# A helical minibinder on the strands of a DUF1934 protein

The target, a DUF1934 domain-containing protein from Mycoplasmatota: MKIKFLSVSLQNEEEKKIEFTSELERSYENGFDVLFFKEPTKGIPNQIEIKEGRINIFAGPTTLMMKSNQWSENPFELDLEGKITSITLYTFLKYLDYDNEKQIYKFGYDLSYSPNNKDLIGQFNVTLEIE

The starting binder, 67 residues long: MKVEKLVKLQEKLIKILMEKGDEEGVKAVLDKYIEIKGHIMYGYISDDDPEVKKQIEELEEAIKKLQ

Computed backbone of the complex, before any changes:
């Protein structure tokens, strides 16, 4: 089983694209469709958990939790030369579409320093093709 | 190696700018830091990417000017 991952992001008016195909381990846990795969260049583990109205992303040291049509708080740790501090980042899941026939997820989210769109870090559009 | 050095230089510069109270400077470095250390770029950026070398040089110069 394979996953084709595509992420198109807009940050500081720069568009960036990440695209790869990897081996997929798929399971269903607590109502989530759980997609586990490794980034092929460095082997970084990625787990994306999807259910209606919710997505959780675990990518290496990063965790992002998001809910449809609302801002969600996400703690983000900074290690400033041994001094651990934490800031809060905010996610907003704008859309989540699933084509069950083609096994394609499409979702988009915003990442912000505040619970609104006035202080955006970036905007992300992700396509997951399960083969 | 190079990406790890880049991230450590960003952390050092953020610390210096916070100590100086330069909130706009902190945010500018923090935006790039989240891009690289966050899930977007962390595993996907190559040590051989010329942008990595360029940013290391820029960060080293910026730190030198502030110390």
């Amino acid at each position: 089983m394979k996953i084709k991952f595509l992420s198109v992001s807009l940050q500081n008016e720069e568009e960036k694209k990440i695209e790869f195909t990897s081996e997929l381990e798929r399971s269903y846990e607590n109502g989530f469709d759980v997609l586990f795969f490794k980034e092929p260049t460095k082997g970084i583990p990625n787990q994306i958990e999807i259910k209606e109205g919710r997505i959780n992303i675990f990518a290496g040291p990063t965790t992002l939790m998001m809910k449809s049509n609302q801002w969600s708080e996400n703690p983000f740790e900074l290690d400033l030369e041994g001094k651990i501090t934490s800031i809060t980042l905010y996610t907003f899941l704008k859309y989540l579409d699933y084509d069950n026939e083609k096994q394609i997820y499409k979702f988009g989210y915003d990442l912000s320093y505040s619970p609104n769109n006035k202080d955006l870090i970036g905007q992300f559009n992700v396509t997951l093709e399960i083969e | 190696m190079k990406v790890e050095k880049l991230v450590k230089l960003q952390e050092k510069l953020i610390k210096i700018l916070m100590e100086k109270g330069d909130e706009e400077g902190v945010k500018a470095v923090l935006d790039k830091y989240i891009e690289i250390k966050g899930h977007i770029m962390y595993g996907y950026i190559s040590d051989d990417d010329p942008e990595v070398k360029k940013q290391i040089e820029e960060l080293e110069e910026a730190i030198k000017k502030l110390q």

The site is mostly β-strand. Binder helix 1 lies against target L80 and E81, while helix 2 runs from a hydrophobic patch around target F76, L89, Y113 and I121 toward I57 and A59. The binder loop that follows reaches target I18 and F20. All structures and outcomes here are computed, with none measured experimentally.

## Along helix 2

Trial 1, I34Q, leaves predicted binding essentially unchanged, and the starting design remains the incumbent, the design to beat and build on. Isoleucine rests on target F76, L89, Y113 and I121; glutamine finds no lasting partner. The binder shifts, and new contacts, including binder I36 against target F76, may compensate.

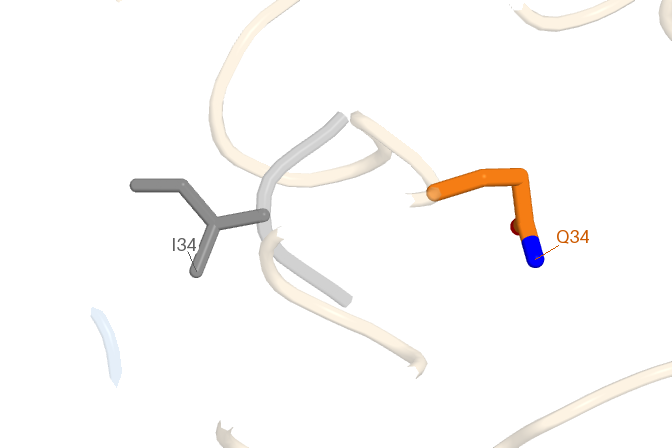
I34Q with the old binder overlaid on the new pose, old side chain gray and new orange; target residues, blue elsewhere, are too distant to draw. Throughout, dashed lines are the polar contacts of just the one model drawn; some don't hold up in repeat predictions, and the text doesn't count them.

In trial 2, D31E is expected to reduce affinity. Aspartate's side chain hydrogen-bonds to target Y113. Glutamate stays against that residue but loses this bond and a backbone bond to target Q11, so the extra methylene probably spoils a short-range fit.

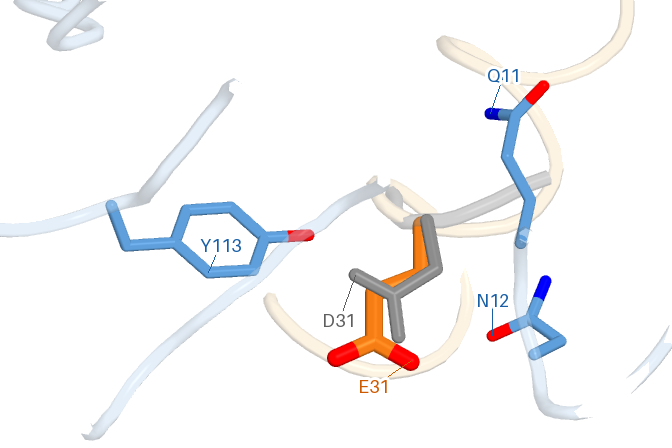
D31E beside target Q11, N12 and Y113.

Trial 3 pairs M18Y with I40P, and the modelled interface deteriorates. Tyrosine gives up methionine's contact with target L80, while proline keeps target F124 and adds I57 in a shifted pose. Proline lacks an amide hydrogen and may strain helix 2, though either replacement could be responsible.

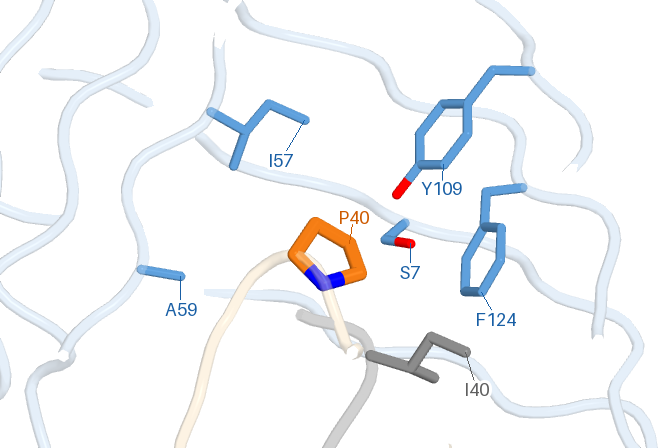
I40P near target I57, A59 and F124, with the old binder overlaid on the new pose.

H39L, in trial 4, is predicted to stabilize the complex and gives a new incumbent. Histidine lies against target I57 and A59 and hydrogen-bonds to Y109; leucine instead meets target K16 as the binder shifts. Binder D31 and E35 both gain hydrogen bonds to target N12, so the benefit may come from reseating the helix.

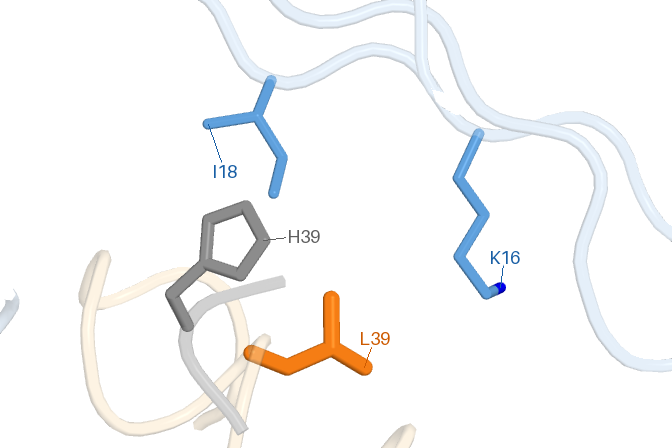
H39L beside target K16 and I18, with the old binder overlaid on the new pose.

With I34V in trial 5, predicted binding is reduced. Valine still touches target F76 and I121 but no longer reaches L89 or Y113. With no shift in pose to compensate, the shorter side chain presumably leaves the patch underfilled.

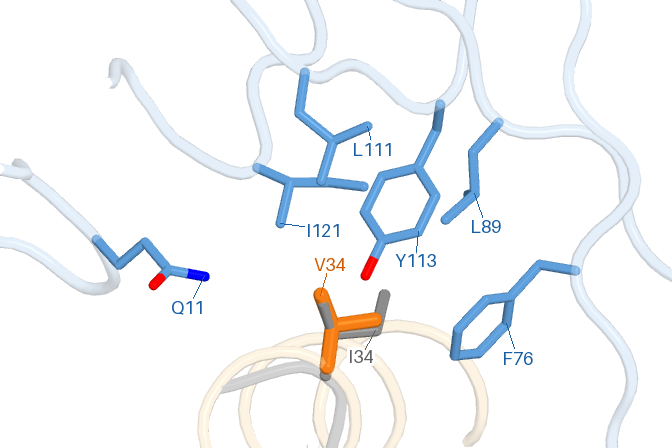
I34V among target F76, L89, Y113 and I121.

## Helix 1, the loop and the polar contacts

Trial 6 combines E11D and G43A, which are expected to reduce affinity sharply. Binder E11 only grazes target D79 and L80, as does binder G43 with target E39 and T41, yet the variant cannot be placed reliably. Such light contacts do not explain the loss; perhaps the loop needs a backbone conformation that favors glycine.

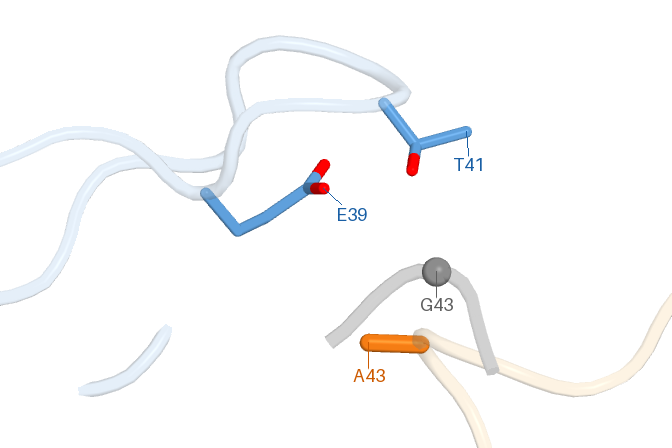
G43A near target E39 and T41, with the variant overlaid on the earlier pose.

K32T and Y44R, in trial 7, are predicted to destabilize the complex. Threonine loses a marginal contact with target N12. Tyrosine lies on target I18 and hydrogen-bonds to the E19 backbone, whereas arginine only brushes both. That looks the likelier cost, but the replacements are not separated.

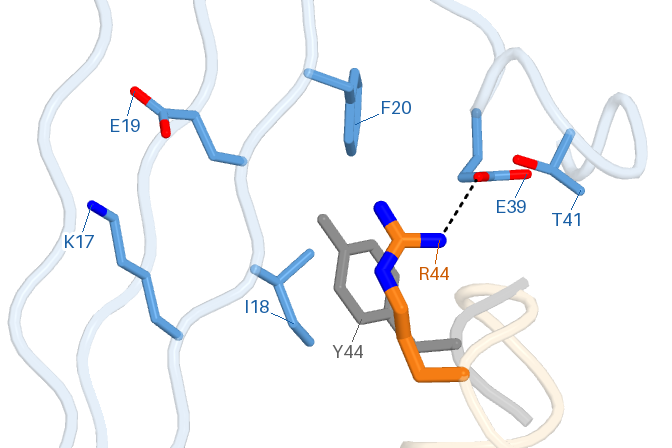
Y44R beside target I18, E19 and F20.

Trial 8 makes K12Y, with no appreciable change in predicted binding, and the incumbent stands. Both side chains lean on target E81, suggesting that this contact does not require a positive charge.

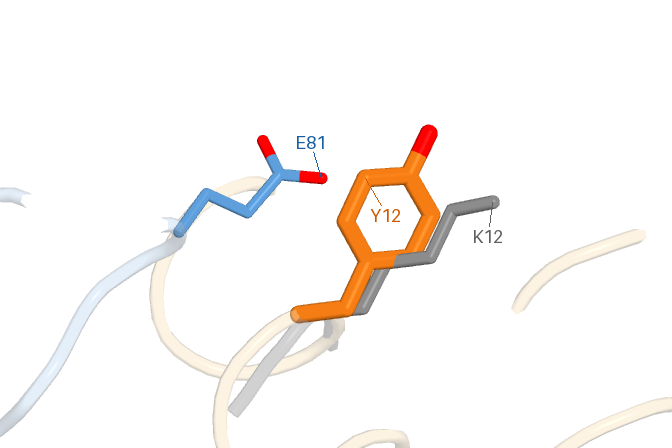
K12Y against target E81.

With I14Y and I34S in trial 9, the modelled interface deteriorates severely. The isoleucines cover target L80 and the F76 patch, respectively, and without them no reliable binding mode emerges. A bulky ring at one and a small polar group at the other plausibly upset neighboring hydrophobic contacts at once.

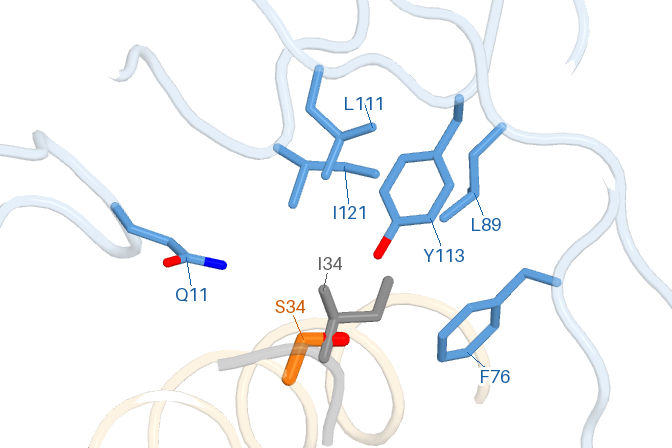
I34S near target F76, L89, Y113 and I121, with the variant overlaid on the earlier pose.

Trial 10 introduces E35L and Y42E, and predicted binding is reduced. Leucine touches target Q11 and F124 in a shifted pose but cannot replace glutamate's salt bridge to target K16 or its hydrogen bond to N12. Binder E42 abandons target F5, I18 and F20, a nonpolar surface ill suited to a carboxylate.

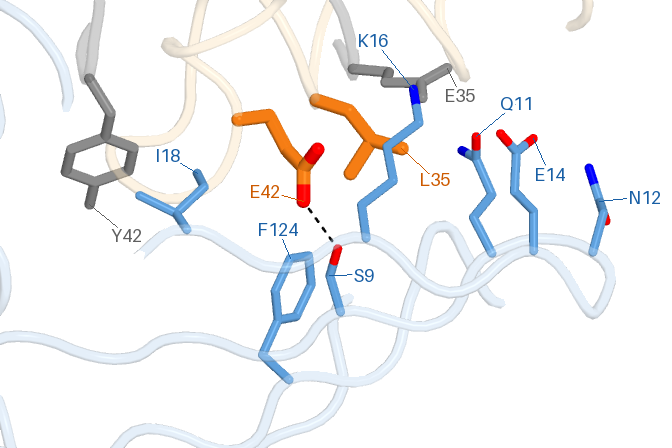
E35L and Y42E with target Q11, N12, K16, I18 and F124.

In trial 11, M18D and K27D are predicted to destabilize the complex greatly. Binder M18 has only faint contacts to lose, but K27 rests on target Y113 and pairs with D119. Reversing its charge probably repels that aspartate, and the binder adopts a different pose, with D27 bridging to target R54 and K67. M18D may contribute too.

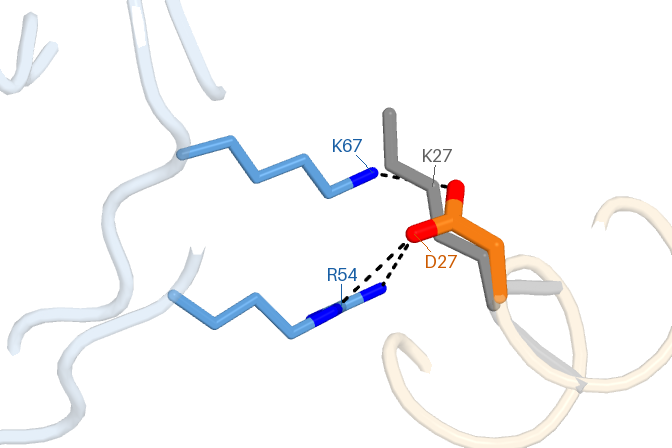
K27D with target R54 and K67, with the old binder overlaid on the new pose.

Trial 12, D31S with Y44Q, is expected to enhance affinity, and both replacements enter the incumbent. Serine preserves aspartate's hydrogen bonds to target N12 and Y113 without the charge, and glutamine stays on target I18. New backbone bonds, from binder K27 to target Y113 and binder M41 to target N46, suggest a better-seated helix, although neither replacement can be credited alone.

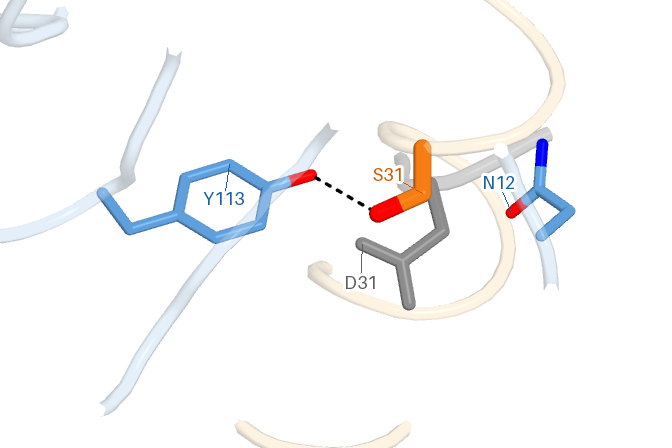
D31S beside target N12 and Y113.

## The surface around target I18 and its neighbors

The modelled interface deteriorates with L39M and Y42H in trial 13. Methionine contacts target K16, whereas the incumbent's leucine now sits on I18. Histidine retains target F5, I18 and F20 and hydrogen-bonds to N46. These modest differences do not clearly identify the cause.

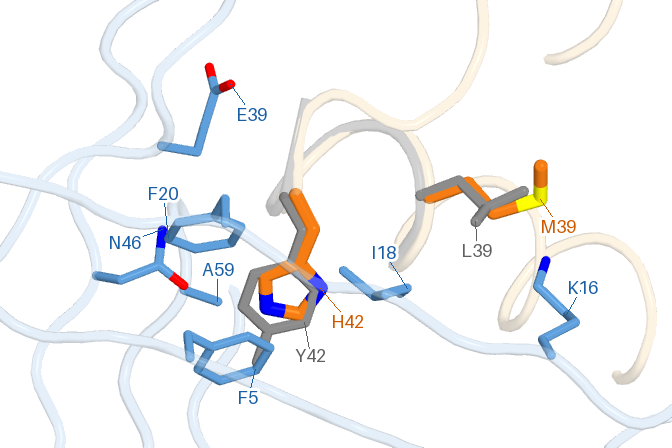
Y42H and L39M with target F5, K16, I18, F20 and N46.

Trial 14 brings G38Y and M41N; the modelled interface improves, and this becomes the incumbent. Where glycine has no persistent contact, tyrosine reaches target I18 and F124 and hydrogen-bonds to S7, apparently filling vacant space. Asparagine trades methionine's contacts with target I44 and P61 for hydrogen bonds to T62 and the A59 backbone. Either or both could supply the gain.

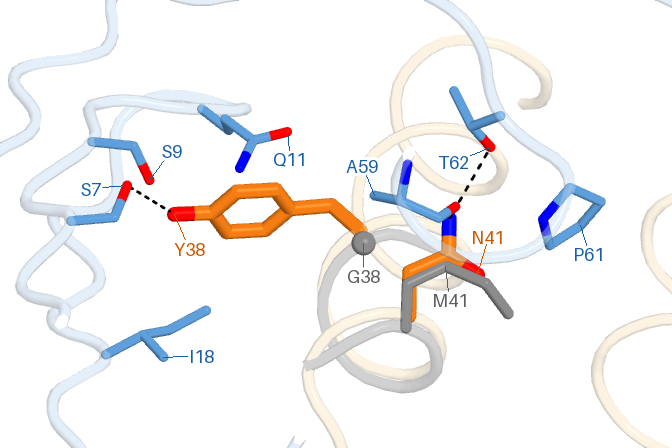
M41N and G38Y with target S7, I18, A59, P61 and T62.

I14M and Y42V, in trial 15, are expected to reduce affinity. Methionine maintains the contact with target L80. Tyrosine, however, spans target F5, I18, F20, N46 and A59, and valine reaches only I18, which points to lost coverage as the main cost.

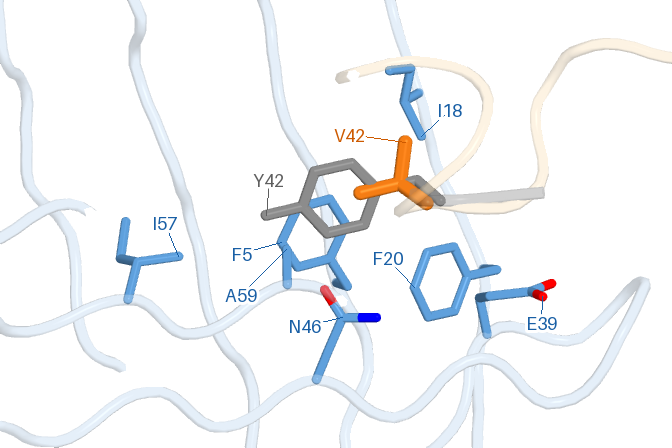
Y42V facing target F5, I18, F20, N46 and A59.

In trial 16, with E35R and Y42I, predicted binding is greatly reduced. Isoleucine, like valine, keeps only target I18. Arginine still lies along target Q11 and K16 but loses the bond to N12 and puts a positive charge where a salt bridge was, which may compound the loss of the ring.

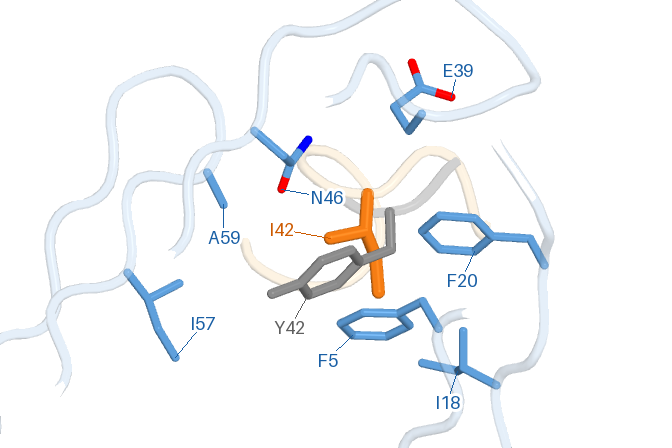
Y42I facing target F5, I18, F20 and N46.

Trial 17 tests Y42H alone: predicted binding is about the same, so the incumbent keeps tyrosine. Histidine covers target F5, I18 and F20 and hydrogen-bonds to N46, suggesting that a flat ring is what matters. This casts suspicion on L39M in trial 13, although the binder has since changed.

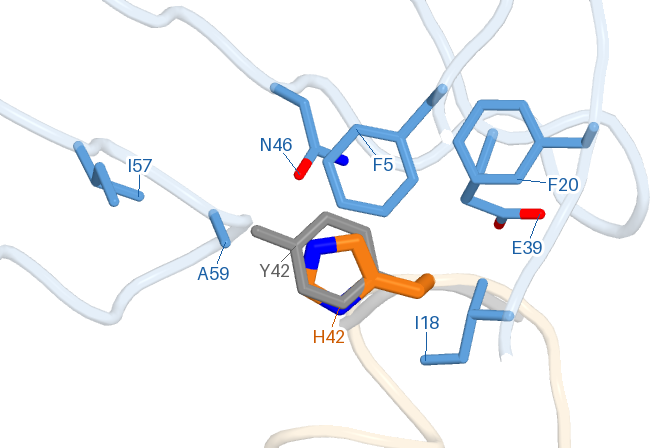
Y42H against target F5, I18, F20 and N46.

M18F and Q44W, in trial 18, are predicted to destabilize the complex markedly. Phenylalanine makes firmer contact with target L80 and tryptophan stays on I18, while binder G43 loses its backbone hydrogen bond to target T41. Added bulk may disturb the loop, but the contacts hardly account for so large a drop.

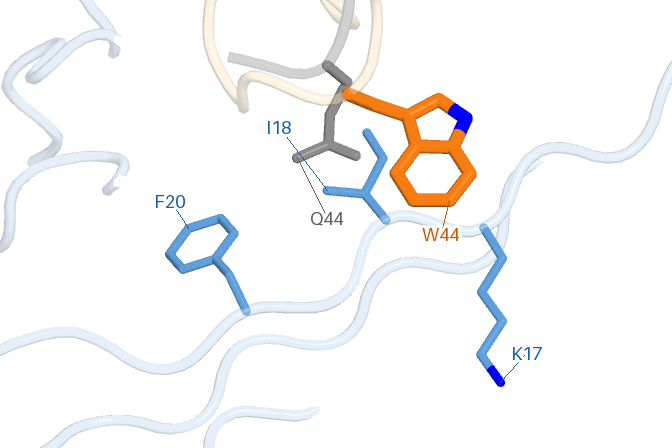
Q44W beside target K17, I18 and F20.

Trial 19 joins K32I to E35L and is expected to reduce affinity. Binder position 32 stays peripheral. Leucine keeps target Q11 but forfeits the K16 salt bridge and N12 hydrogen bond, which seem to be worth more than relief from the nearby negative charge of target E14.

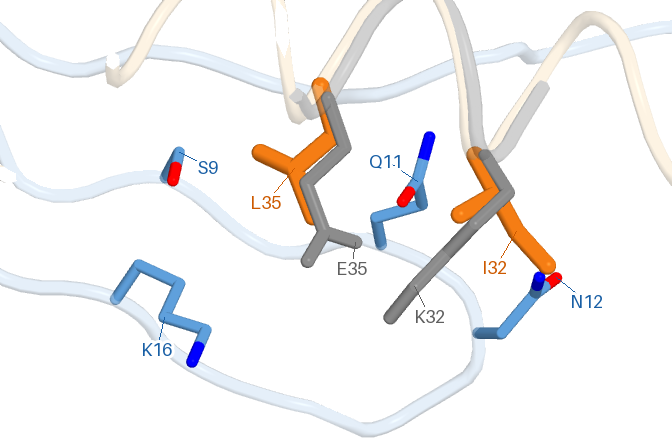
E35L and K32I with target Q11, N12 and K16.

## The interface as a whole

The best design is the incumbent from trial 14, carrying D31S, G38Y, H39L, M41N and Y44Q. Its predicted binding is much improved over the start, and its interface is modelled with confidence.

Its sequence: MKVEKLVKLQEKLIKILMEKGDEEGVKAVLSKYIEIKYLINYGQISDDDPEVKKQIEELEEAIKKLQ

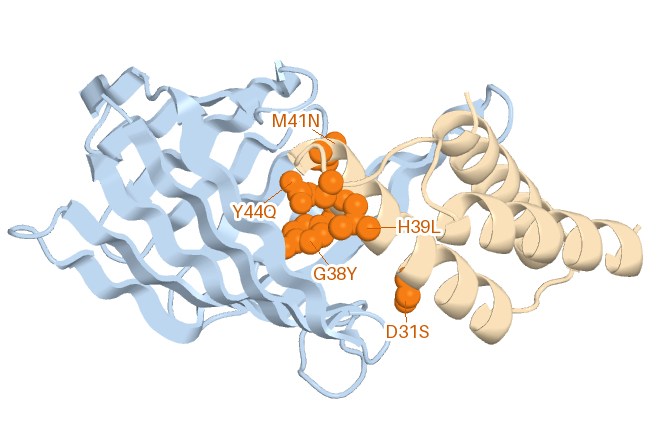
The final complex, target pale blue and binder pale orange, with side chains that differ from the start as orange spheres.

The predictions favor a binder whose helix 2 covers two hydrophobic areas. Binder L30, Y33 and I34 occupy the region around target F76 and L78, with I14 on nearby target L80. Isoleucine does better than valine at 34, although glutamine is tolerated in the starting design with a shift in pose. Around target I18, the favored arrangement has leucine at binder position 39, tyrosine or histidine at 42, and tyrosine at 38 together with a hydrogen-bonding asparagine at 41.

Among the polar contacts, the models prefer a short hydrogen-bonding side chain at binder position 31, with serine doing best in company with glutamine at 44. They also favor keeping binder K27 opposite target D119 and binder E35 opposite target K16. They disfavor glutamate at 31 and, on the less certain evidence of paired replacements, breaking either salt bridge, removing the ring at 42, placing proline at 40, replacing G43, or putting arginine or tryptophan at 44.